An antibody Fv against a NifU C-terminal domain

The target was a NifU C-terminal domain protein, from a family involved in iron-sulfur cluster assembly. The site was largely helical, combining exposed hydrophobic side chains with charged ones and taking in a neighboring loop.

Target sequence: MLERIERALDQIRPAIRMDGGEVEVVSFDPETGLVTVRMQGACGGCPLSTLTLKMGIERALRSQVPEVKAVQAEF

Starting Fv, heavy chain (HC) and light chain (LC): VH: EVKLEESGGGLVQPGGSMKLSCVASGFTSSIHQVNWVRQSPEKGLEWVAEIDASQLNPVTYYAESVKGRFTISSDKSKRSVYLQMNNLRAEDTGIYFCSLVLYDFDYWGQGTLVTVSS VL: QAVVTQESALTTSPGETVTLTCRSSTGAITTSDYVNWVQEKPDHLFTGLIGGTSNRVPGVPARFSGSLIGDKAALTITGAQTDDEAIYFCALITVDHWVFGGGTKLTVL

Computed backbone of the complex, before any changes:
């Protein structure tokens, strides 16, 4: 499962990297469908709570991994 | 400064076609989404379509009222987003705005009027 | 689809605090939802005010704030000015669509 989620993130990774960031998968909760990610890089304090970033990541994941229902950032 | 400019509106007969353009500038983020939103006296503000160009393959979404008739697309080299509208109906009449979402914030153009009338 | 409901009209006075609300037909609006607030002035001039429920768009005056109150999203204007007379829309944003409220006409007398 985590490998599938990592590959799905490749849809948005070029854009994240162009803005100076990185993303990696921390965990997936199969009961809720919640993915936890870690954001790093030049905007390492950029919260996943921004609309564009959260929607972009959720769209990348849910289009390829239908088990995913939501995404959150690790603090 | 973020700047959006819509163009391409006008008068068109029912069943006709029209293509709207939106040029967006004044930002550097690669993570952004662009929406078309229309305003009419009968329905107020109505979301029409969205393109998320942050994806390797752009992802698009449409309101049920326009699915199969409208196509949103982008040309990153021209910093432009388009709305191809086919098989137009009277209820498609309204002022069409492009809206850019950066981070949490939406920015709006001045709109372009589309009138579908015999 | 969700229906988003706003007060149709509110009246306030200069210097007063006024709160506009935004309710979803599908349930409580929570911290997992995204709500944007936009101001419309004549003639069809739209300006984003609040995004992501509570974050002020750069350049928007500090008297505008966004929050959750109970099961609704809220836009609060602290110390309303006559120039704040406008129509205010909220939008509930999901992964695959947006739903706008009907707008609140705010009169400042």
């Amino acid at each position: 499962m985590l490998e599938r989620i990592e590959r799905a993130l490749d849809q948005i990774r070029p854009a994240i990297r162009m803005d100076g960031g990185e993303v990696e998968v921390v965990s997936f909760d199969p009961e809720t469908g919640l993915v936890t990610v870690r954001m790093q890089g030049a905007c390492g304090g950029c919260p996943l709570s921004t609309l564009t970033l959260k929607m972009g990541i959720e769209r990348a994941l849910r289009s390829q991994v239908p088990e995913v229902k939501a995404v959150q950032a690790e603090f | 400064e973020v700047k959006l400019e819509e163009s391409g509106g006008g008068l068109v007969q029912p069943g006709g076609s029209m293509k709207l353009s939106c040029v967006a500038s004044g930002f550097t983020s690669s993570i952004h989404q662009v929406n078309w939103v229309r305003q009419s006296p009968e329905k107020g503000l109505e979301w029409v379509a969205e393109i998320d160009a942050s994806q390797l393959n752009p992802v698009t979404y449409y309101a049920e009222s326009v699915k199969g008739r409208f196509t949103i697309s982008s040309d990153k080299s021209k910093r432009s987003v388009y709305l191809q509208m086919n098989n137009l109906r009277a209820e498609d009449t309204g002022i069409y705005f492009c809206s850019l979402v950066l981070y949490d914030f939406d920015y709006w153009g001045q709109g372009t009027l589309v009138t579908v009338s015999s | 689809q969700a229906v988003v409901t706003q007060e149709s009209a509110l009246t306030t006075s200069p210097g007063e605090t006024v709160t506009l609300t935004c309710r979803s037909s599908t349930g409580a609006i929570t911290t997992s939802d995204y709500v944007n607030w936009v101001q419309e002035k004549p003639d069809h001039l739209f300006t984003g005010l609040i995004g992501g429920t509570s974050n002020r768009v750069p350049g928007v005056p500090a008297r505008f704030s966004g929050s959750l109150i109970g099961d609704k999203a809220a836009l609060t204007i602290t110390g309303a000015q006559t120039d704040d007379e406008a129509i205010y829309f909220c939008a509930l944003i999901t992964v695959d669509h947006w739903v706008f409220g009907g707008g609140t006409k705010l009169t400042v007398l």

Numbering is sequential along each chain, not by an antibody scheme. All structures and binding changes here were computed, not measured.

At the start, HC CDR-H1 lay against target Ala15, Ile16 and Asp19, and CDR-H2 ran from Gln11 to Arg59. CDR-H3 and the LC covered the target from Ser49 to Met55. Each trial mutated the best design so far, the template, and was compared with it.

The first trial, HC Y103K, was predicted to leave the interaction with the target essentially alone. In CDR-H3, Tyr103 had packed on target Thr50 and hydrogen-bonded through its backbone to Leu51 and Thr52. Lysine did the same, as main-chain bonds need no particular side chain. The template kept tyrosine.

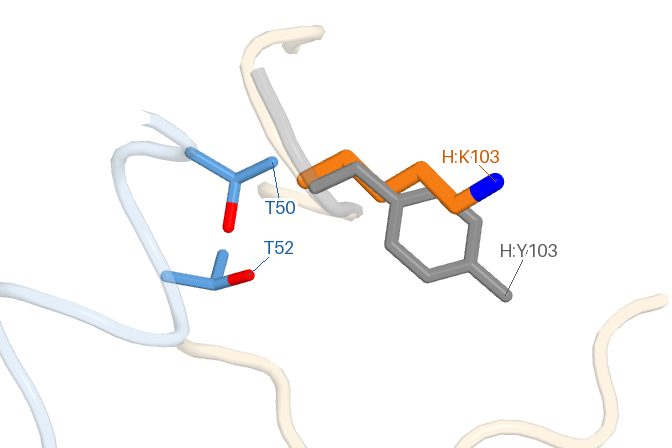
HC Y103K near target Thr50 and Thr52, with the old side chain gray, the new one orange and target residues blue. The close-ups each come from a single predicted structure, whose polar contacts are dashed; the discussion ignores those that don't recur across predictions.

For HC S29R, the predicted effect was favorable. Ser29 in CDR-H1 had hydrogen-bonded to target Asp19, whereas arginine packed against it and formed a salt bridge. Pairing that carboxylate with a positive charge probably explained the gain, though HC Ser30 also added a hydrogen bond to Asp19 and HC Tyr103 picked up target Cys46. This became the template.

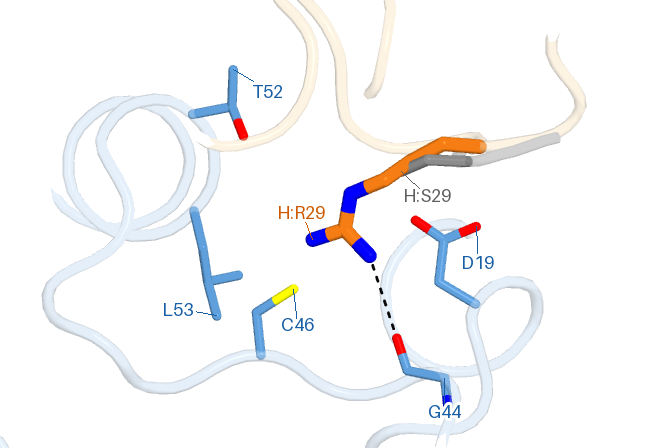
HC S29R with target Asp19, Cys46, Thr52 and Leu53.

Predicted binding under HC Y103K, now tried alongside Arg29, was impaired. Lysine kept the backbone bonds to target Thr52 but packed on Thr50, where tyrosine had been touching Cys46. HC Ser30 also lost its side-chain bond to Asp19. The mutation had been neutral earlier, so its cost evidently depended on the surrounding design. It was not kept.

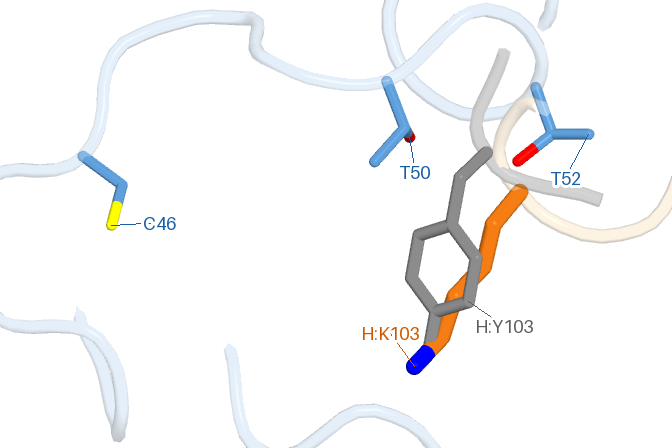
HC Y103K with target Cys46, Thr50 and Thr52.

With HC S30G, modelled binding suffered. Glycine preserved the CDR-H1 backbone bond to target Asp19, but gave up serine's side-chain bond to that residue and its packing on Ala15. Those losses may have been responsible, and glycine could also have loosened the loop. Serine stayed.

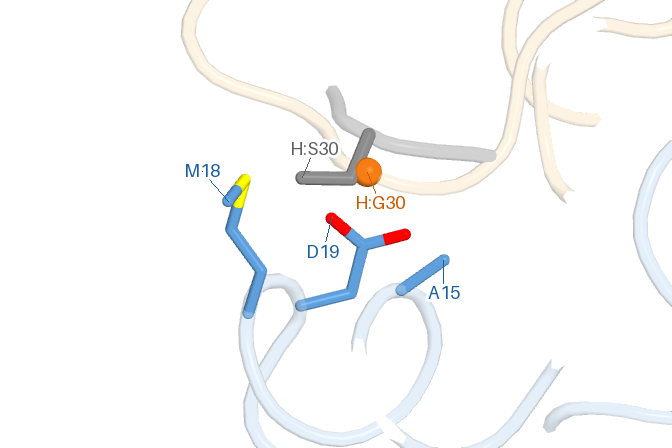
HC S30G with target Ala15, Met18 and Asp19.

HC I31E greatly weakened the predicted interaction. Ile31 in CDR-H1 had nestled among target Ile12, Ala15, Ile16 and Thr52. Glutamate found hydrogen bonds to Thr52 and the Leu53 backbone, but no longer touched Ile12, Ala15 or Ile16. The polar contacts were probably poor compensation for losing hydrophobic packing and bringing a charge into a greasy patch. The template was unchanged.

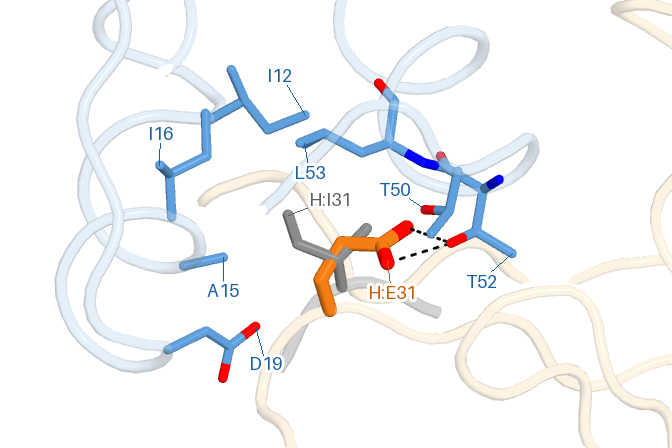
HC I31E with target Ile12, Ala15, Ile16, Asp19, Thr52 and Leu53.

HC L56I came out favorable in the prediction. Leu56 in CDR-H2 had rested on target Gln11 and shared a main-chain hydrogen bond with it. Isoleucine retained both and also reached Pro14. Branching closer to the backbone apparently fitted the nonpolar proline ring better. The template now carried HC S29R/L56I.

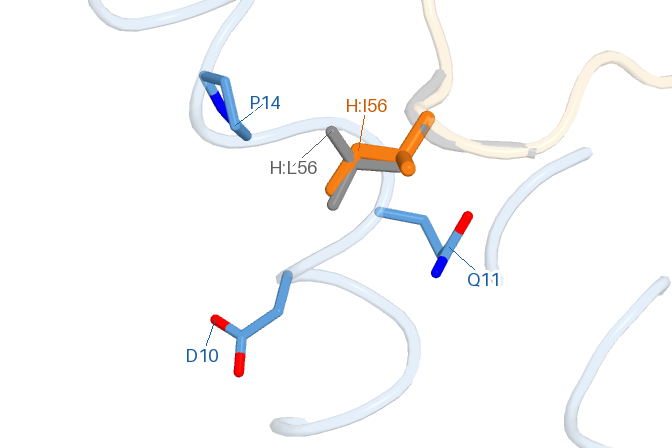
HC L56I with target Asp10, Gln11 and Pro14.

Under LC Y34W, binding was expected to be impaired. Tyr34 in CDR-L1 had hydrogen-bonded to the backbone of target Ser49 while packing on Ser49, Leu51, Lys54 and Met55. Tryptophan kept Leu51 and Lys54 and added Thr50, but lost Ser49 and Met55, and HC Asp104 came off Thr50. The larger ring seemed unable to reproduce tyrosine's combination of fit and a well-placed hydroxyl, and it was dropped.

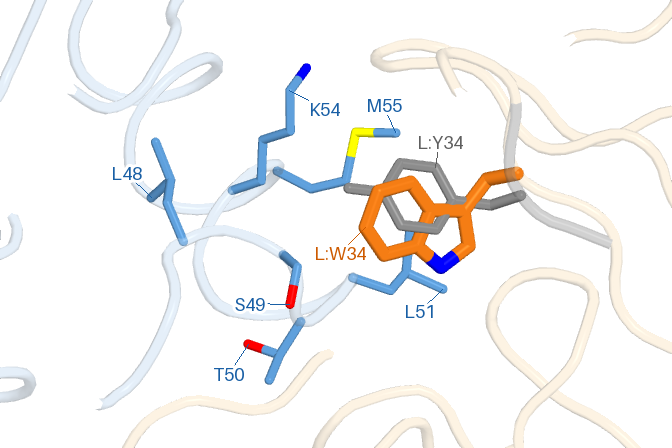
LC Y34W with target Ser49, Thr50, Leu51, Lys54 and Met55.

As for LC I93K, predicted binding suffered badly. Ile93 in CDR-L3 had made a hydrophobic contact with target Leu51. Lysine lay against Met55 instead, bringing its positive charge close to target Arg59. Repulsion and lost packing were both plausible causes, and HC Gln33 and Asn57 lost hydrogen bonds as well. Isoleucine remained.

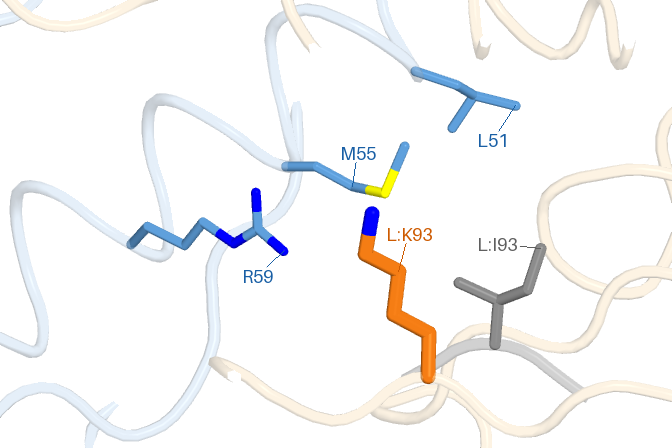
LC I93K with target Leu51, Met55 and Arg59.

HC I31S was predicted to weaken the interaction sharply. Serine added a side-chain hydrogen bond to target Asp19 but made none of isoleucine's packing on Ile12, Ala15, Ile16 and Thr52. HC Asn57 also lost its bonds to target Gln11. Since neutral serine fared poorly just as glutamate had, the likely common problem was missing hydrophobic bulk. The template kept Ile31.

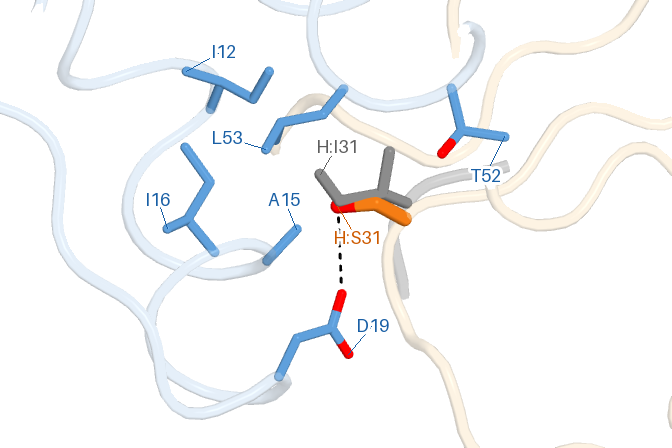
HC I31S with target Ile12, Ala15, Ile16, Asp19 and Thr52.

The computed effect of HC R29G was strongly unfavorable. The salt bridge to target Asp19 disappeared, and glycine only grazed that residue. Contacts from CDR-H2 to target Gln11 were thinned too. Together with the earlier gain over serine, this suggested that the charge pair mattered, although added flexibility may have contributed. Arginine was retained.

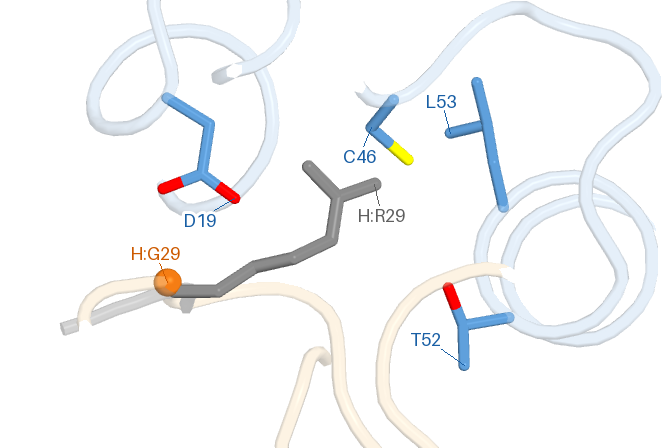
HC R29G with target Asp19, Cys46, Thr52 and Leu53.

Modelled binding under HC V59H was more or less preserved. Val59 in CDR-H2 had scarcely reached target Ser63, while histidine packed on target Arg59. That arginine was already engaged by HC Glu50, Asp52 and Tyr61, so another contact perhaps had little to add. The mutation was not carried forward.

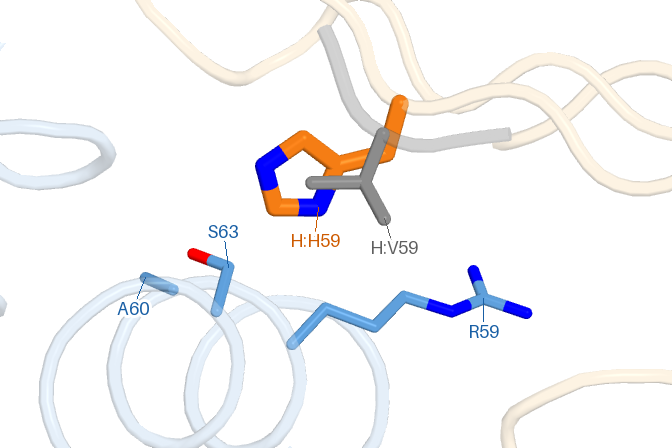
HC V59H with target Arg59, Ala60 and Ser63.

With HC D104N, predicted binding was largely unaffected. Like aspartate, asparagine at this CDR-H3 position packed on target Thr50 and hydrogen-bonded to the Leu51 backbone. The two are nearly the same shape, and the negative charge appeared dispensable. The template stayed as it was.

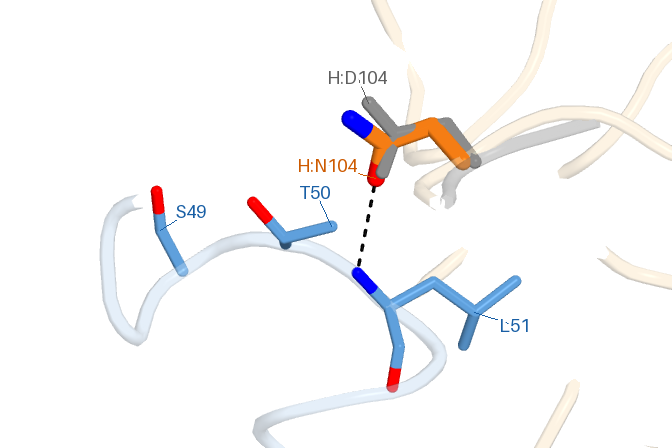
HC D104N with target Ser49, Thr50 and Leu51.

HC V101A markedly weakened the modelled interaction. Val101 in CDR-H3 had packed on target Leu51 and Thr52, but alanine held no consistent contact and the Fv shifted on the target. HC His32 moved onto target Ala15 and Asp19, while HC Arg29 lost its salt bridge. Valine's small hydrophobic contact thus seemed to help position the whole binder, and it was left in place.

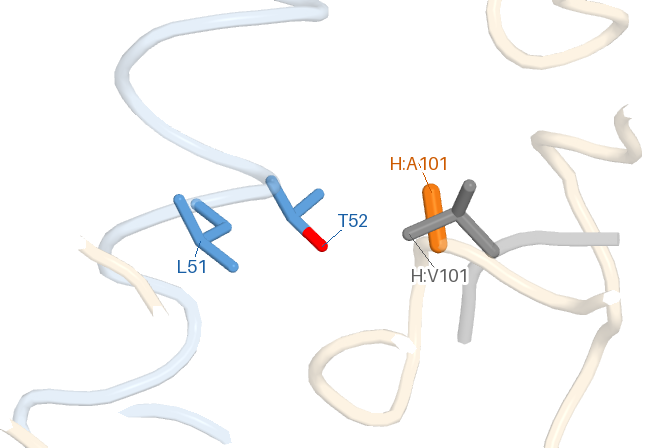
HC V101A with target Leu51 and Thr52.

For HC Y103R, the prediction was unfavorable. Arginine kept the packing on target Thr50 and the backbone bonds to Thr52, and even added one to Leu51. HC Ile31 and Ser54 lost touch with target Ile12, but the local contacts did not explain the decline. Tyrosine had not been touching Cys46 in this template, so that contact could not account for both this result and the lysine one. Tyr103 stayed.

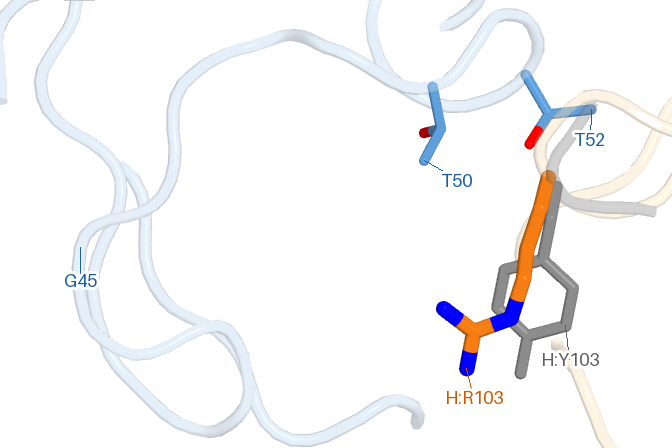
HC Y103R with target Gly45, Thr50 and Thr52.

Computed binding under HC S30T was impaired. Threonine kept serine's hydrogen bonds to target Asp19 and its packing on Ala15, and added Met18. Elsewhere, HC Asn57 lost a bond to target Gln11, and HC Ile31 traded Ile12 for Leu53. The contacts offered no clear cause, but serine had now outperformed both a smaller and a larger residue, and it was kept.

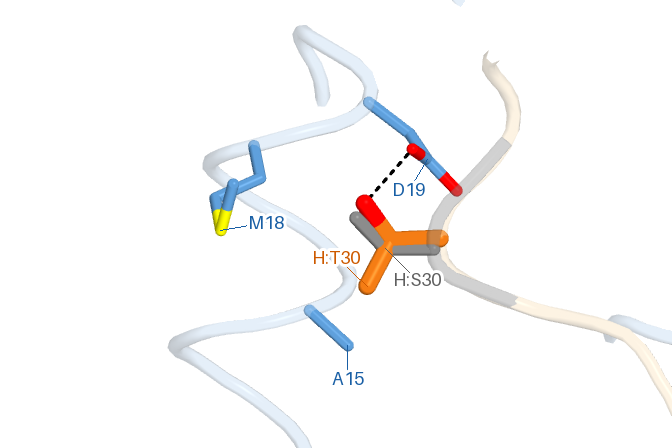
HC S30T with target Ala15, Met18 and Asp19.

With HC Q55L, predicted binding improved. Gln55 in CDR-H2 had touched target Gln11 and Ala60, and leucine extended this to Ile12 and Arg59. Glutamine had been making no hydrogen bond to the target in this template, so little was given up. A nonpolar side chain probably better suited a surface formed by isoleucine, alanine and the aliphatic stems of polar residues. This became the template.

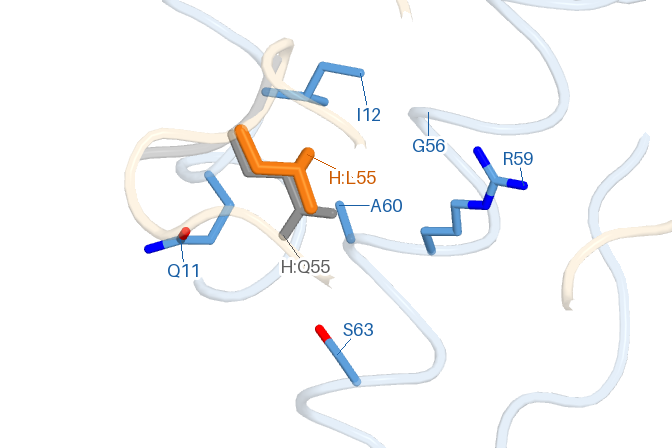
HC Q55L with target Gln11, Ile12, Arg59 and Ala60.

The best design overall was HC S29R/Q55L/L56I with the LC unchanged. Its interface was modelled with confidence, and it was predicted to bind far better than the starting Fv.

Final sequences: VH: EVKLEESGGGLVQPGGSMKLSCVASGFTRSIHQVNWVRQSPEKGLEWVAEIDASLINPVTYYAESVKGRFTISSDKSKRSVYLQMNNLRAEDTGIYFCSLVLYDFDYWGQGTLVTVSS VL: QAVVTQESALTTSPGETVTLTCRSSTGAITTSDYVNWVQEKPDHLFTGLIGGTSNRVPGVPARFSGSLIGDKAALTITGAQTDDEAIYFCALITVDHWVFGGGTKLTVL

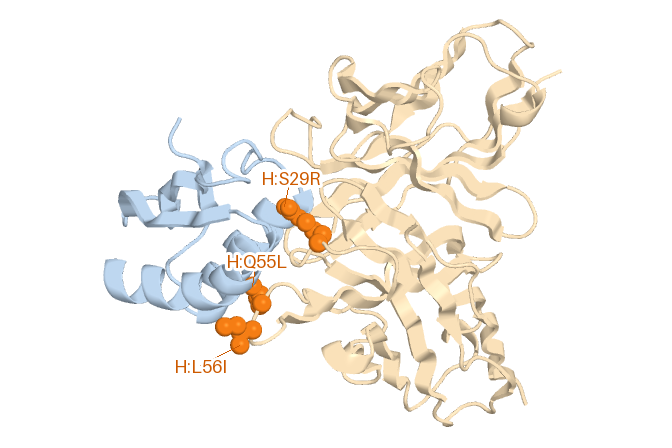
The final complex, with the target pale blue, the binder pale orange and the side chains changed from the start as orange spheres.

The predictions favored a binder that covered this target's hydrophobic surfaces with aliphatic side chains and met its charges with opposite ones. That meant HC Ile31 against target Ala15 and Ile16, HC Leu55 between Ile12 and Ala60, and HC Ile56 on Pro14. HC Val101 against target Thr52 and LC Ile93 against Leu51 supplied the same kind of packing. Target Asp19 was best served by arginine at HC 29 with serine at HC 30, while target Arg59 was paired throughout the final model with HC Glu50 and Asp52, which were never varied. Tyrosine was preferred at LC 34 and, once Arg29 was present, at HC 103. HC 59 and HC 104 tolerated the substitutions tried.

The predictions argued against polar or charged residues at HC 31, a positive charge at LC 93 near target Arg59, trimming HC 29, 30 or 101, and enlarging HC 30 or LC 34. New hydrogen bonds did not make up for lost hydrophobic packing, and an added contact alone was no guarantee of better predicted binding.